# Editing a nanobody against a DUF469 protein

The target was a DUF469 domain-containing protein from Burkholderiales.

Target sequence: MPAHTKGKYNLRQRKKLKLGEFQELGFDVTAKLTKELSQEERTAFIDALIAAIDDMGLLFGGGFNGGFEGFVVVDALRGSVSKEQRNAFKTWLESRAELKDVVVGPLKDAWYST

Starting nanobody, numbered sequentially rather than by an antibody scheme: EVQLVESGGGLVQPGGSLTLSCAASGFTFLFPYMAWYRQAPGKKRELVAGIKQGGRADYMDSVKGRFTISRDNAKNSVYLQMNSLRAEDTAVYYCAALGFVPPRWGGRRDYWGQGTLVTVSS

The two are predicted to dock like this:
Amino acid sequence: MPAHTKGKYNLRQRKKLKLGEFQELGFDVTAKLTKELSQEERTAFIDALIAAIDDMGLLFGGGFNGGFEGFVVVDALRGSVSKEQRNAFKTWLESRAELKDVVVGPLKDAWYST
Amino acid sequence: EVQLVESGGGLVQPGGSLTLSCAASGFTFLFPYMAWYRQAPGKKRELVAGIKQGGRADYMDSVKGRFTISRDNAKNSVYLQMNSLRAEDTAVYYCAALGFVPPRWGGRRDYWGQGTLVTVSS
Repeated sequence: MPAHTKGKYNLRQRKKLKLGEFQELGFDVTAKLTKELSQEERTAFIDALIAAIDDMGLLFGGGFNGGFEGFVVVDALRGSVSKEQRNAFKTWLESRAELKDVVVGPLKDAWYST
Repeated sequence: EVQLVESGGGLVQPGGSLTLSCAASGFTFLFPYMAWYRQAPGKKRELVAGIKQGGRADYMDSVKGRFTISRDNAKNSVYLQMNSLRAEDTAVYYCAALGFVPPRWGGRRDYWGQGTLVTVSS
């Protein structure tokens, strides 16, 4: 998986392919639910999550599948999540009564990581 | 595996209305960005409307004021309300979603539906 191939590609190719200085970094999150959530409780949590992510300038992909899981990127045309943004989101998740065992992962490539 | 399924296409007279729906299969799933594209025969596929998780939407110029995109994040669904339809709106409409998701849900990729045909004809 190519993460960074500056010498192999020109500027236009790097921009189009999200390589080199145009790489987008994000991070995984996982957590467990403290209880089974009703449909109303899940909807309320999702609304709160969307509001928090929007306030932090982030985008979230993921949801519920037995637990809570997702991937976070910056809400911008280019750039990567900052350490401050990752910490802010982790703190927000840890504040939630619906979640426990919150884990945020290291920054990794949003396009080419597995 | 995540799949997007469109519905709501059909035959309608000029000036009429249709609502397209698109749902992700299987479980609660949030996409950062969802959109509708369309492709008429012999034409390139073009972005019609897109919507971010927070509800901010954008539209191609020719549909502003006539089409409205919306999403229901809890249902993993996006909708396109199409009013004041014109013959030029005839196309196959595709639902699309930006794929920054955990690897077990398909990982990083764009997701596309199979398309639903909209025909505007008298």

All structures and binding effects described here were computed, not measured.

## CDR3 and the target's strands

The first variant, F31L/F100L, replaced phenylalanines in CDR1 and CDR3 and was expected to bind about as well as the starting design. Binder Phe31 had only grazed target Phe60, and Leu31 had no lasting partner. Binder Phe100 had rested against target Phe71, Val73 and Trp111, while Leu100 kept Phe71 and Val73. A smaller hydrophobic side chain apparently sufficed for that patch. The starting design remained the running best, and edits were carried forward only when a variant improved on it.

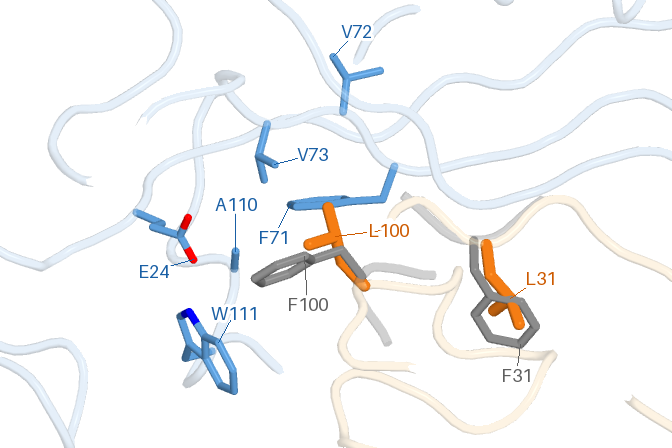
F31L/F100L is shown with target Phe71, Val73 and Trp111, with old side chains gray, new ones orange and target residues blue. These views use one predicted model apiece and draw its polar contacts as dashes; the description keeps to bonds found in a majority of the models.

F100Y/W105Q, both in CDR3, was expected to be a comparable binder. Tyr100 stayed against target Phe71 and Val73 but not Trp111, and Gln105 gave up the tryptophan's contact with target Asn65. Binder Pro102 also left target Gly70. The lost contacts may have contributed little.

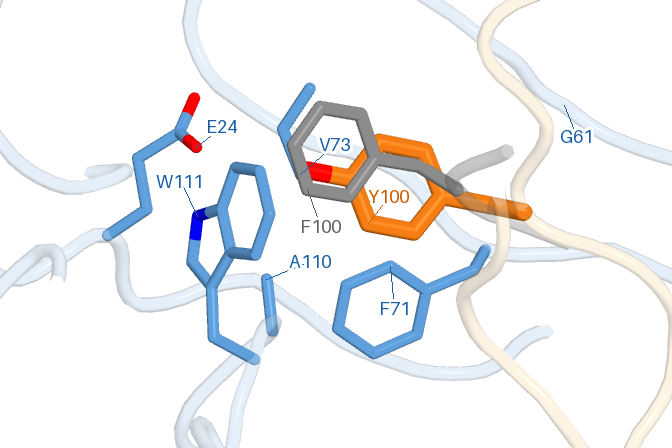
F100Y is shown with target Phe71, Val73 and Trp111.

F100L alone left predicted binding essentially unchanged. The leucine lost target Trp111, kept Phe71 and Val73, and reached Leu59, Phe60 and Gly61, while binder Pro103 met target Lys108 and Ser113. Touching more residues did not in itself make a better design.

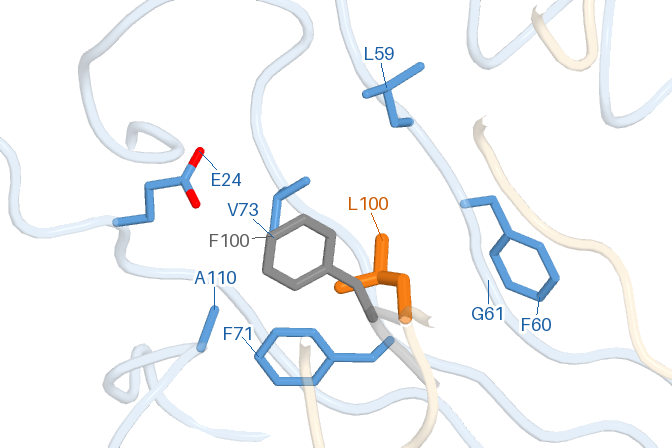
F100L is shown with target Leu59, Phe60, Gly61, Phe71 and Val73.

A57T/F100L paired that leucine with a CDR2 edit and was expected to match the running best. Neither alanine nor threonine at binder position 57 engaged the target consistently. Leu100 again traded target Trp111 for the strand from Leu59 to Gly61.

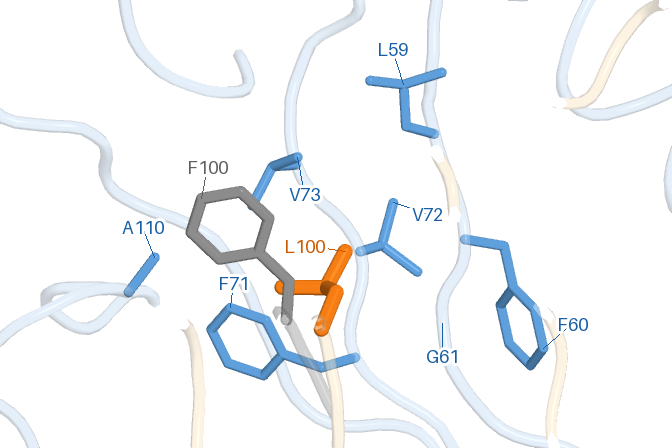
F100L appears beside target Leu59, Phe60, Phe71 and Val73.

With L98P/F100L, both in CDR3, the nanobody was expected to be neither stronger nor weaker as a binder. Pro98 lost the original leucine's faint touch on target Trp111. Leu100 retained only Trp111, leaving target Phe71 and Val73. The contacts did not explain why this loss was tolerated.

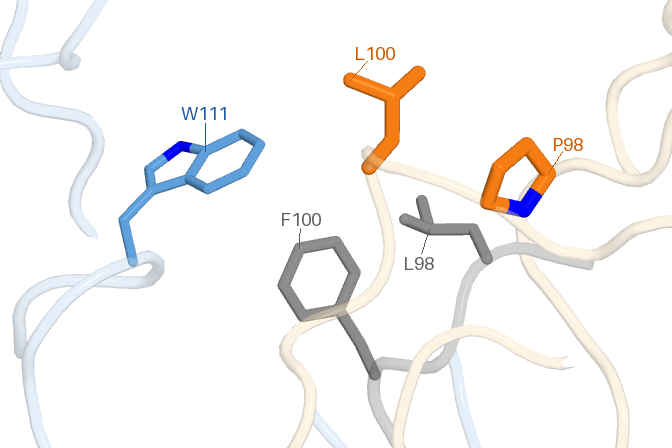
L98P/F100L is shown with target Trp111, with the old binder laid onto the new pose.

L98I/F100L was also expected to be a similar binder. Ile98 did not keep the light contact with target Trp111, and Leu100 lay across target Leu59, Phe60, Gly61, Phe71 and Val73. Since proline and isoleucine were both tolerated, binder position 98 seemed peripheral.

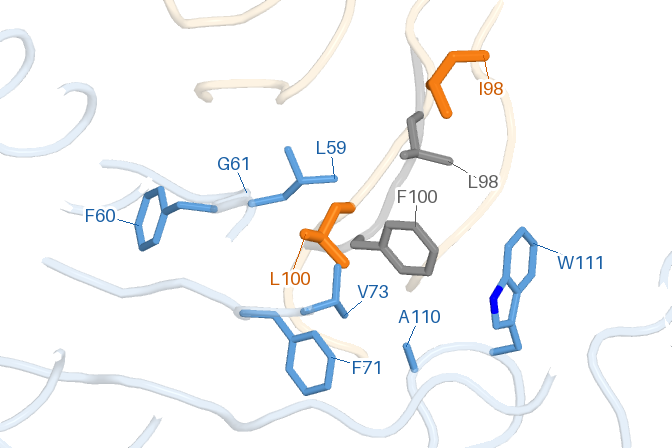
L98I/F100L is shown with target Leu59, Phe71, Val73 and Trp111.

## The rim of the interface

R108D reversed a charge in CDR3, with no clear change in expected binding. Arg108 had leaned on target Ala110 and Trp111 and hydrogen-bonded to the Ala110 backbone, whereas Asp108 held nothing steadily. Binder Pro102 exchanged target Glu69 for Phe71, and binder Trp105 picked up Glu69, which may have compensated.

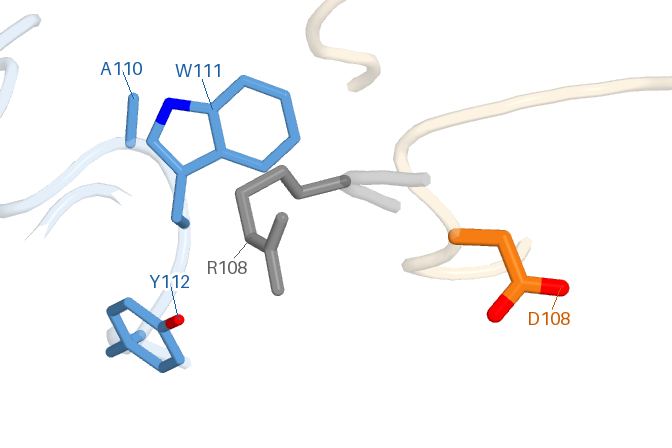
R108D is shown with target Ala110, Trp111 and Tyr112.

F27W/G54Y enlarged residues in CDR1 and CDR2 and was expected to bind much like the running best. Binder Phe27 had skimmed target Phe64, while Trp27 settled against Asn65. Where Gly54 had scarcely reached target Ile50, Tyr54 contacted Ile50, Asp54, Leu59 and Asp75, hydrogen-bonding to the last. The cost of stripping water from those acidic groups may have offset the added packing.

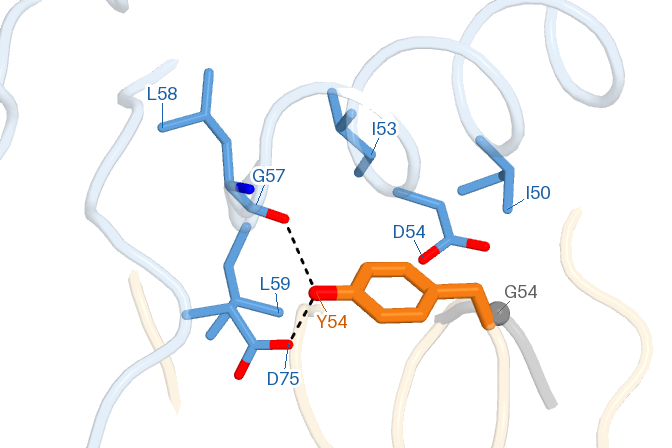
G54Y is shown with target Ile50, Asp54, Leu59 and Asp75.

Removing two CDR3 arginines with R104S/R108L gave what was expected to be an equivalent binder. Ser104 replaced the salt bridge to target Glu69 with a hydrogen bond and lost Asn65. Leu108 kept target Trp111 but released Ala110. The pose shifted, and new contacts, including binder Tyr33 against target Leu19, perhaps balanced those losses.

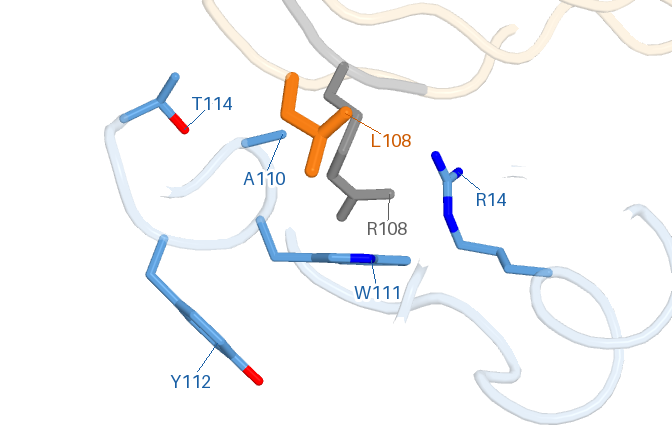
R108L is shown with target Arg14, Ala110 and Trp111.

T28N/W105M, in CDR1 and CDR3, made no appreciable difference to predicted binding. Asn28, like threonine, only brushed the target around Arg42 and Phe64. The flexible Met105 lay against target Gly62 and Glu69 instead of Asn65, an exchange with no evident benefit.

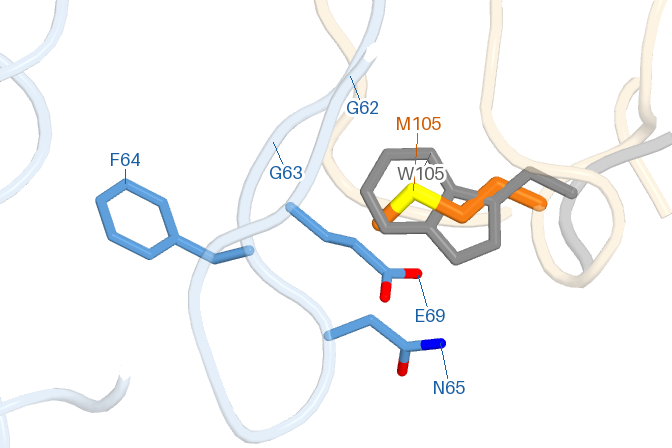
W105M is shown with target Gly62, Asn65 and Glu69.

## The loops around target Phe60 and Gly62

F29Y/V101I, in CDR1 and CDR3, was expected to be a stronger binder and became the running best. Tyr29 rested against target Gly62, which Phe29 had only grazed. Val101 had lightly touched target Gly61 and Phe71, and Ile101 brushed only Phe71. Glycine leaves the backbone accessible to a flat ring, so closer aromatic packing was a plausible cause. However, the pose also shifted, and neither edit was tried alone.

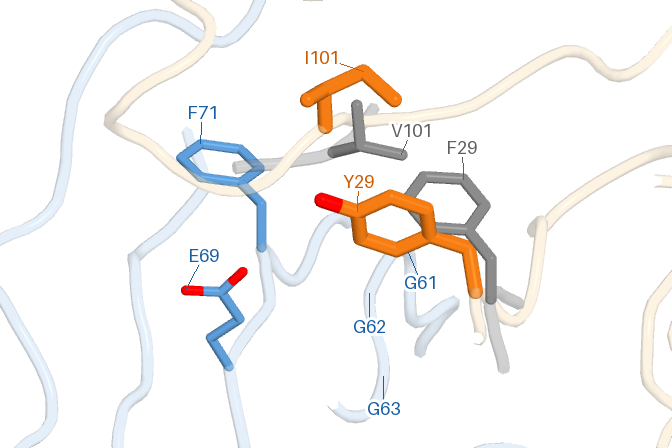
F29Y/V101I is shown with target Gly61, Gly62, Gly63 and Phe71.

Built on that design, the CDR1 variant F31L/P32N was expected to be a weaker binder. Binder position 31 stayed in marginal contact with target Phe60. Pro32 had sat against target Leu59, Phe60 and Gly61, but Asn32 found no stable partner, and the binder's framework residue Ala74 lost target Thr43. Proline's rigid, nonpolar ring probably suited this patch better than a polar amide, although the pair of edits left the cause unresolved.

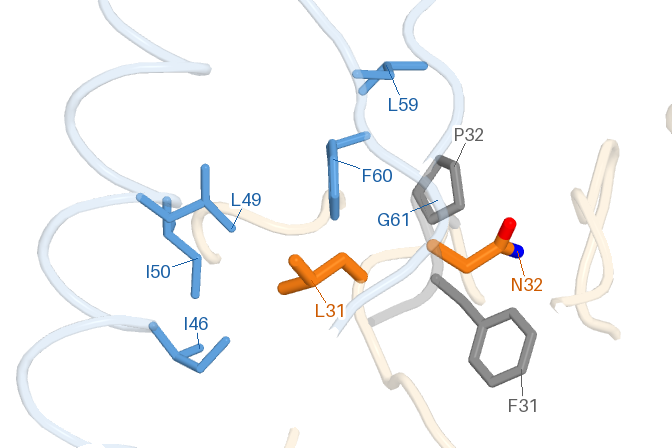
F31L/P32N is shown with target Leu59, Phe60 and Gly61.

A weaker binder was also expected from Q53Y in CDR2. Tyr53 preserved glutamine's hydrogen bond to the backbone of target Phe60 but leaned on Ile50 instead of Phe60. Binder Pro32 lost target Gly61, suggesting that the bulky ring disturbed the neighbouring fit.

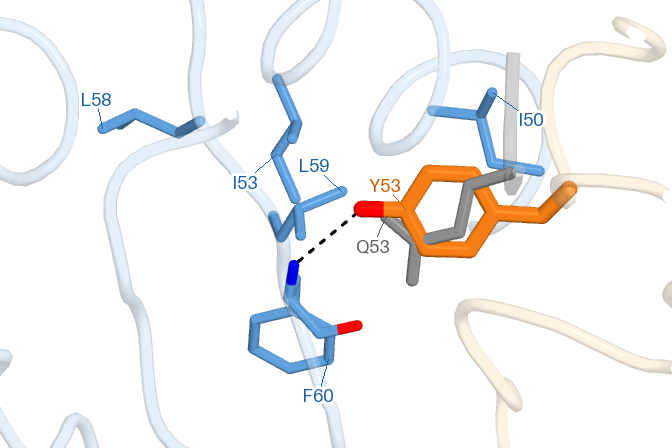
Q53Y is shown with target Ile50, Leu59 and Phe60.

R56K/F100L, in CDR2 and CDR3, was expected to bind on a par with the running best. Arg56 had formed salt bridges with target Asp54 and Asp75, which Lys56 did not maintain despite its like charge. Leu100 covered target Phe71 and Val73 just as phenylalanine had. The salt bridges may have been worth little, as is common where water competes for the charges.

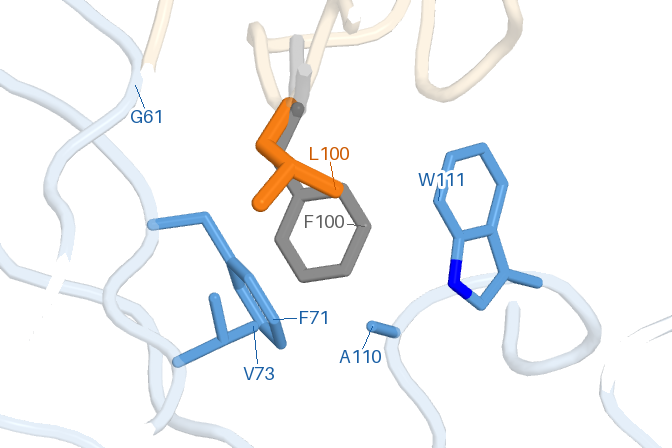
F100L is shown near target Gly61, Phe71 and Val73.

The CDR1 edits F27L/L30N were expected to make a weaker binder. Binder position 27 kept its contact with target Asn65. Asn30 retained target Ile50 and the backbone hydrogen bond with Gly62, but replaced leucine's packing against Phe60 with a hydrogen bond to its backbone. Among other rearrangements, binder Arg108 lost a salt bridge to target Glu24. A polar group may have been a poor substitute on this hydrophobic patch, though L30N was not isolated.

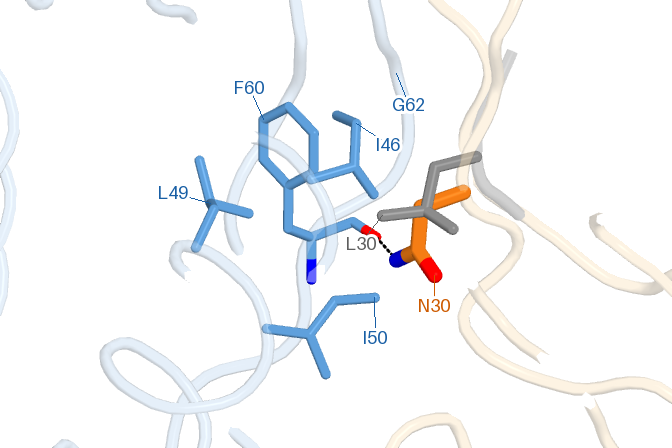
L30N is shown with target Ile50, Phe60 and Gly62.

## The middle of CDR3

W105K was expected to be a stronger binder, and the edit joined F29Y/V101I in the running best. Trp105 had by then no persistent target contact, and Lys105 only skimmed target Ser113 and Thr114, so the contacts did not explain the gain. Lysine may simply have suited an exposed position in this version of the loop.

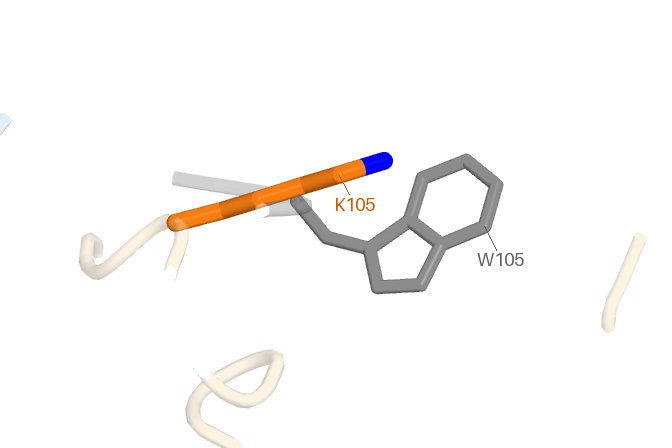
W105K is shown with no target residue close enough to be drawn.

On this new background, F100L was expected to give a weaker binder and was not kept. Phenylalanine and leucine both contacted only target Gly61, while binder Arg104 lost target Thr30. That indirect loss may have mattered. The same edit had been neutral in the starting design, so its effect seemed to depend on the surrounding residues.

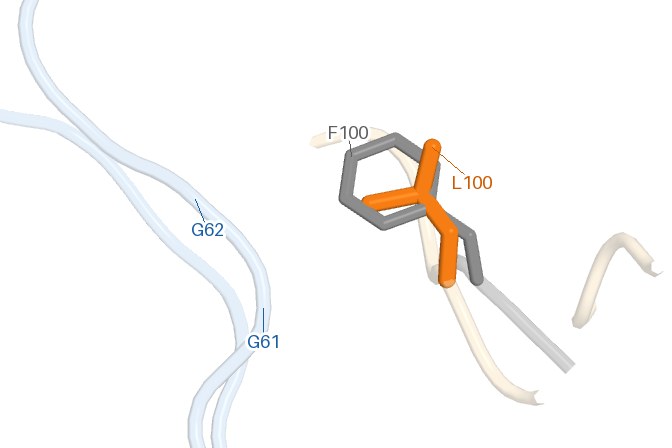
F100L is shown with target Gly61 and Gly62.

F100L/R104P was expected to be a stronger binder and became the running best. Arg104 had contacted target Thr30, formed a salt bridge with Glu69 and hydrogen-bonded through its backbone to Asp28. Pro104 kept none of these. The pose shifted, however, and Leu100 extended from target Gly61 across Leu59, Phe60, Phe71 and Val73. Binder Pro32 gained target Phe60, and binder Pro102 gained target Glu69 and Gly70, while binder Leu30 and Gln53 lost their hydrogen bonds to the target backbone. Because F100L alone had been unfavorable, proline probably reshaped the loop so that leucine could settle. R104P was never tried by itself.

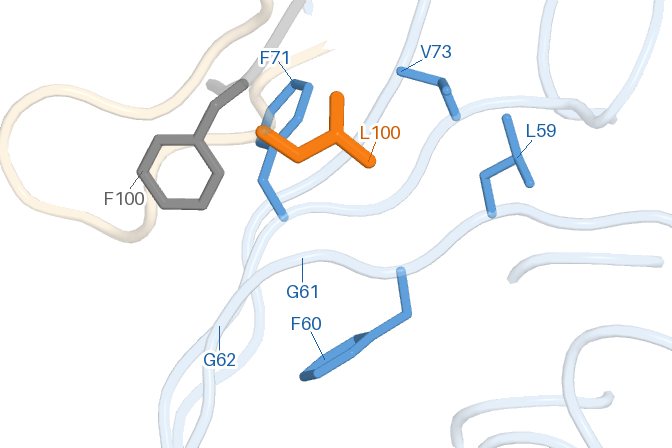
F100L is shown among target Leu59, Phe60, Gly61, Phe71 and Val73.

## The interface as a whole

The best design carried F29Y/F100L/V101I/R104P/W105K and was expected to be a far stronger binder than the starting nanobody, with a confidently predicted interface.

Final sequence: EVQLVESGGGLVQPGGSLTLSCAASGFTYLFPYMAWYRQAPGKKRELVAGIKQGGRADYMDSVKGRFTISRDNAKNSVYLQMNSLRAEDTAVYYCAALGLIPPPKGGRRDYWGQGTLVTVSS

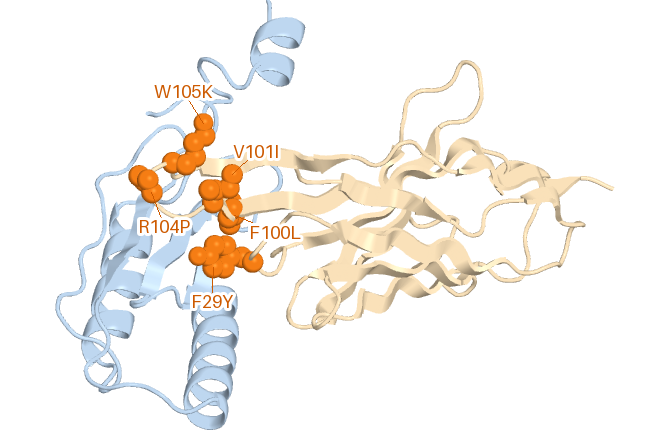
The final complex is shown with the target pale blue, the binder pale orange and the side chains that differ from the start as orange spheres.

The predictions favored close, largely nonpolar packing on the target's strands. Binder Pro32 and Leu100 covered target Leu59 and Phe60, with Leu100 also reaching Phe71 and Val73. The aromatic Tyr29 lay over target Gly62 and Gly63 and hydrogen-bonded to Glu69, while binder Pro102 met Glu69 and Gly70. Within CDR3, lysine was preferred to tryptophan at 105, and leucine at 100 was part of a gain only alongside proline at 104.

Around that core, binder Lys52, Arg56 and Arg108 paired with target Asp75, Asp54 and Glu24 respectively, although earlier variants tolerated replacements at 56 and 108. The predictions disfavored tyrosine in place of binder Gln53, as well as the variants that put asparagine in place of the nonpolar residues at 30 or 32. Extra bulk at the rim brought no expected advantage.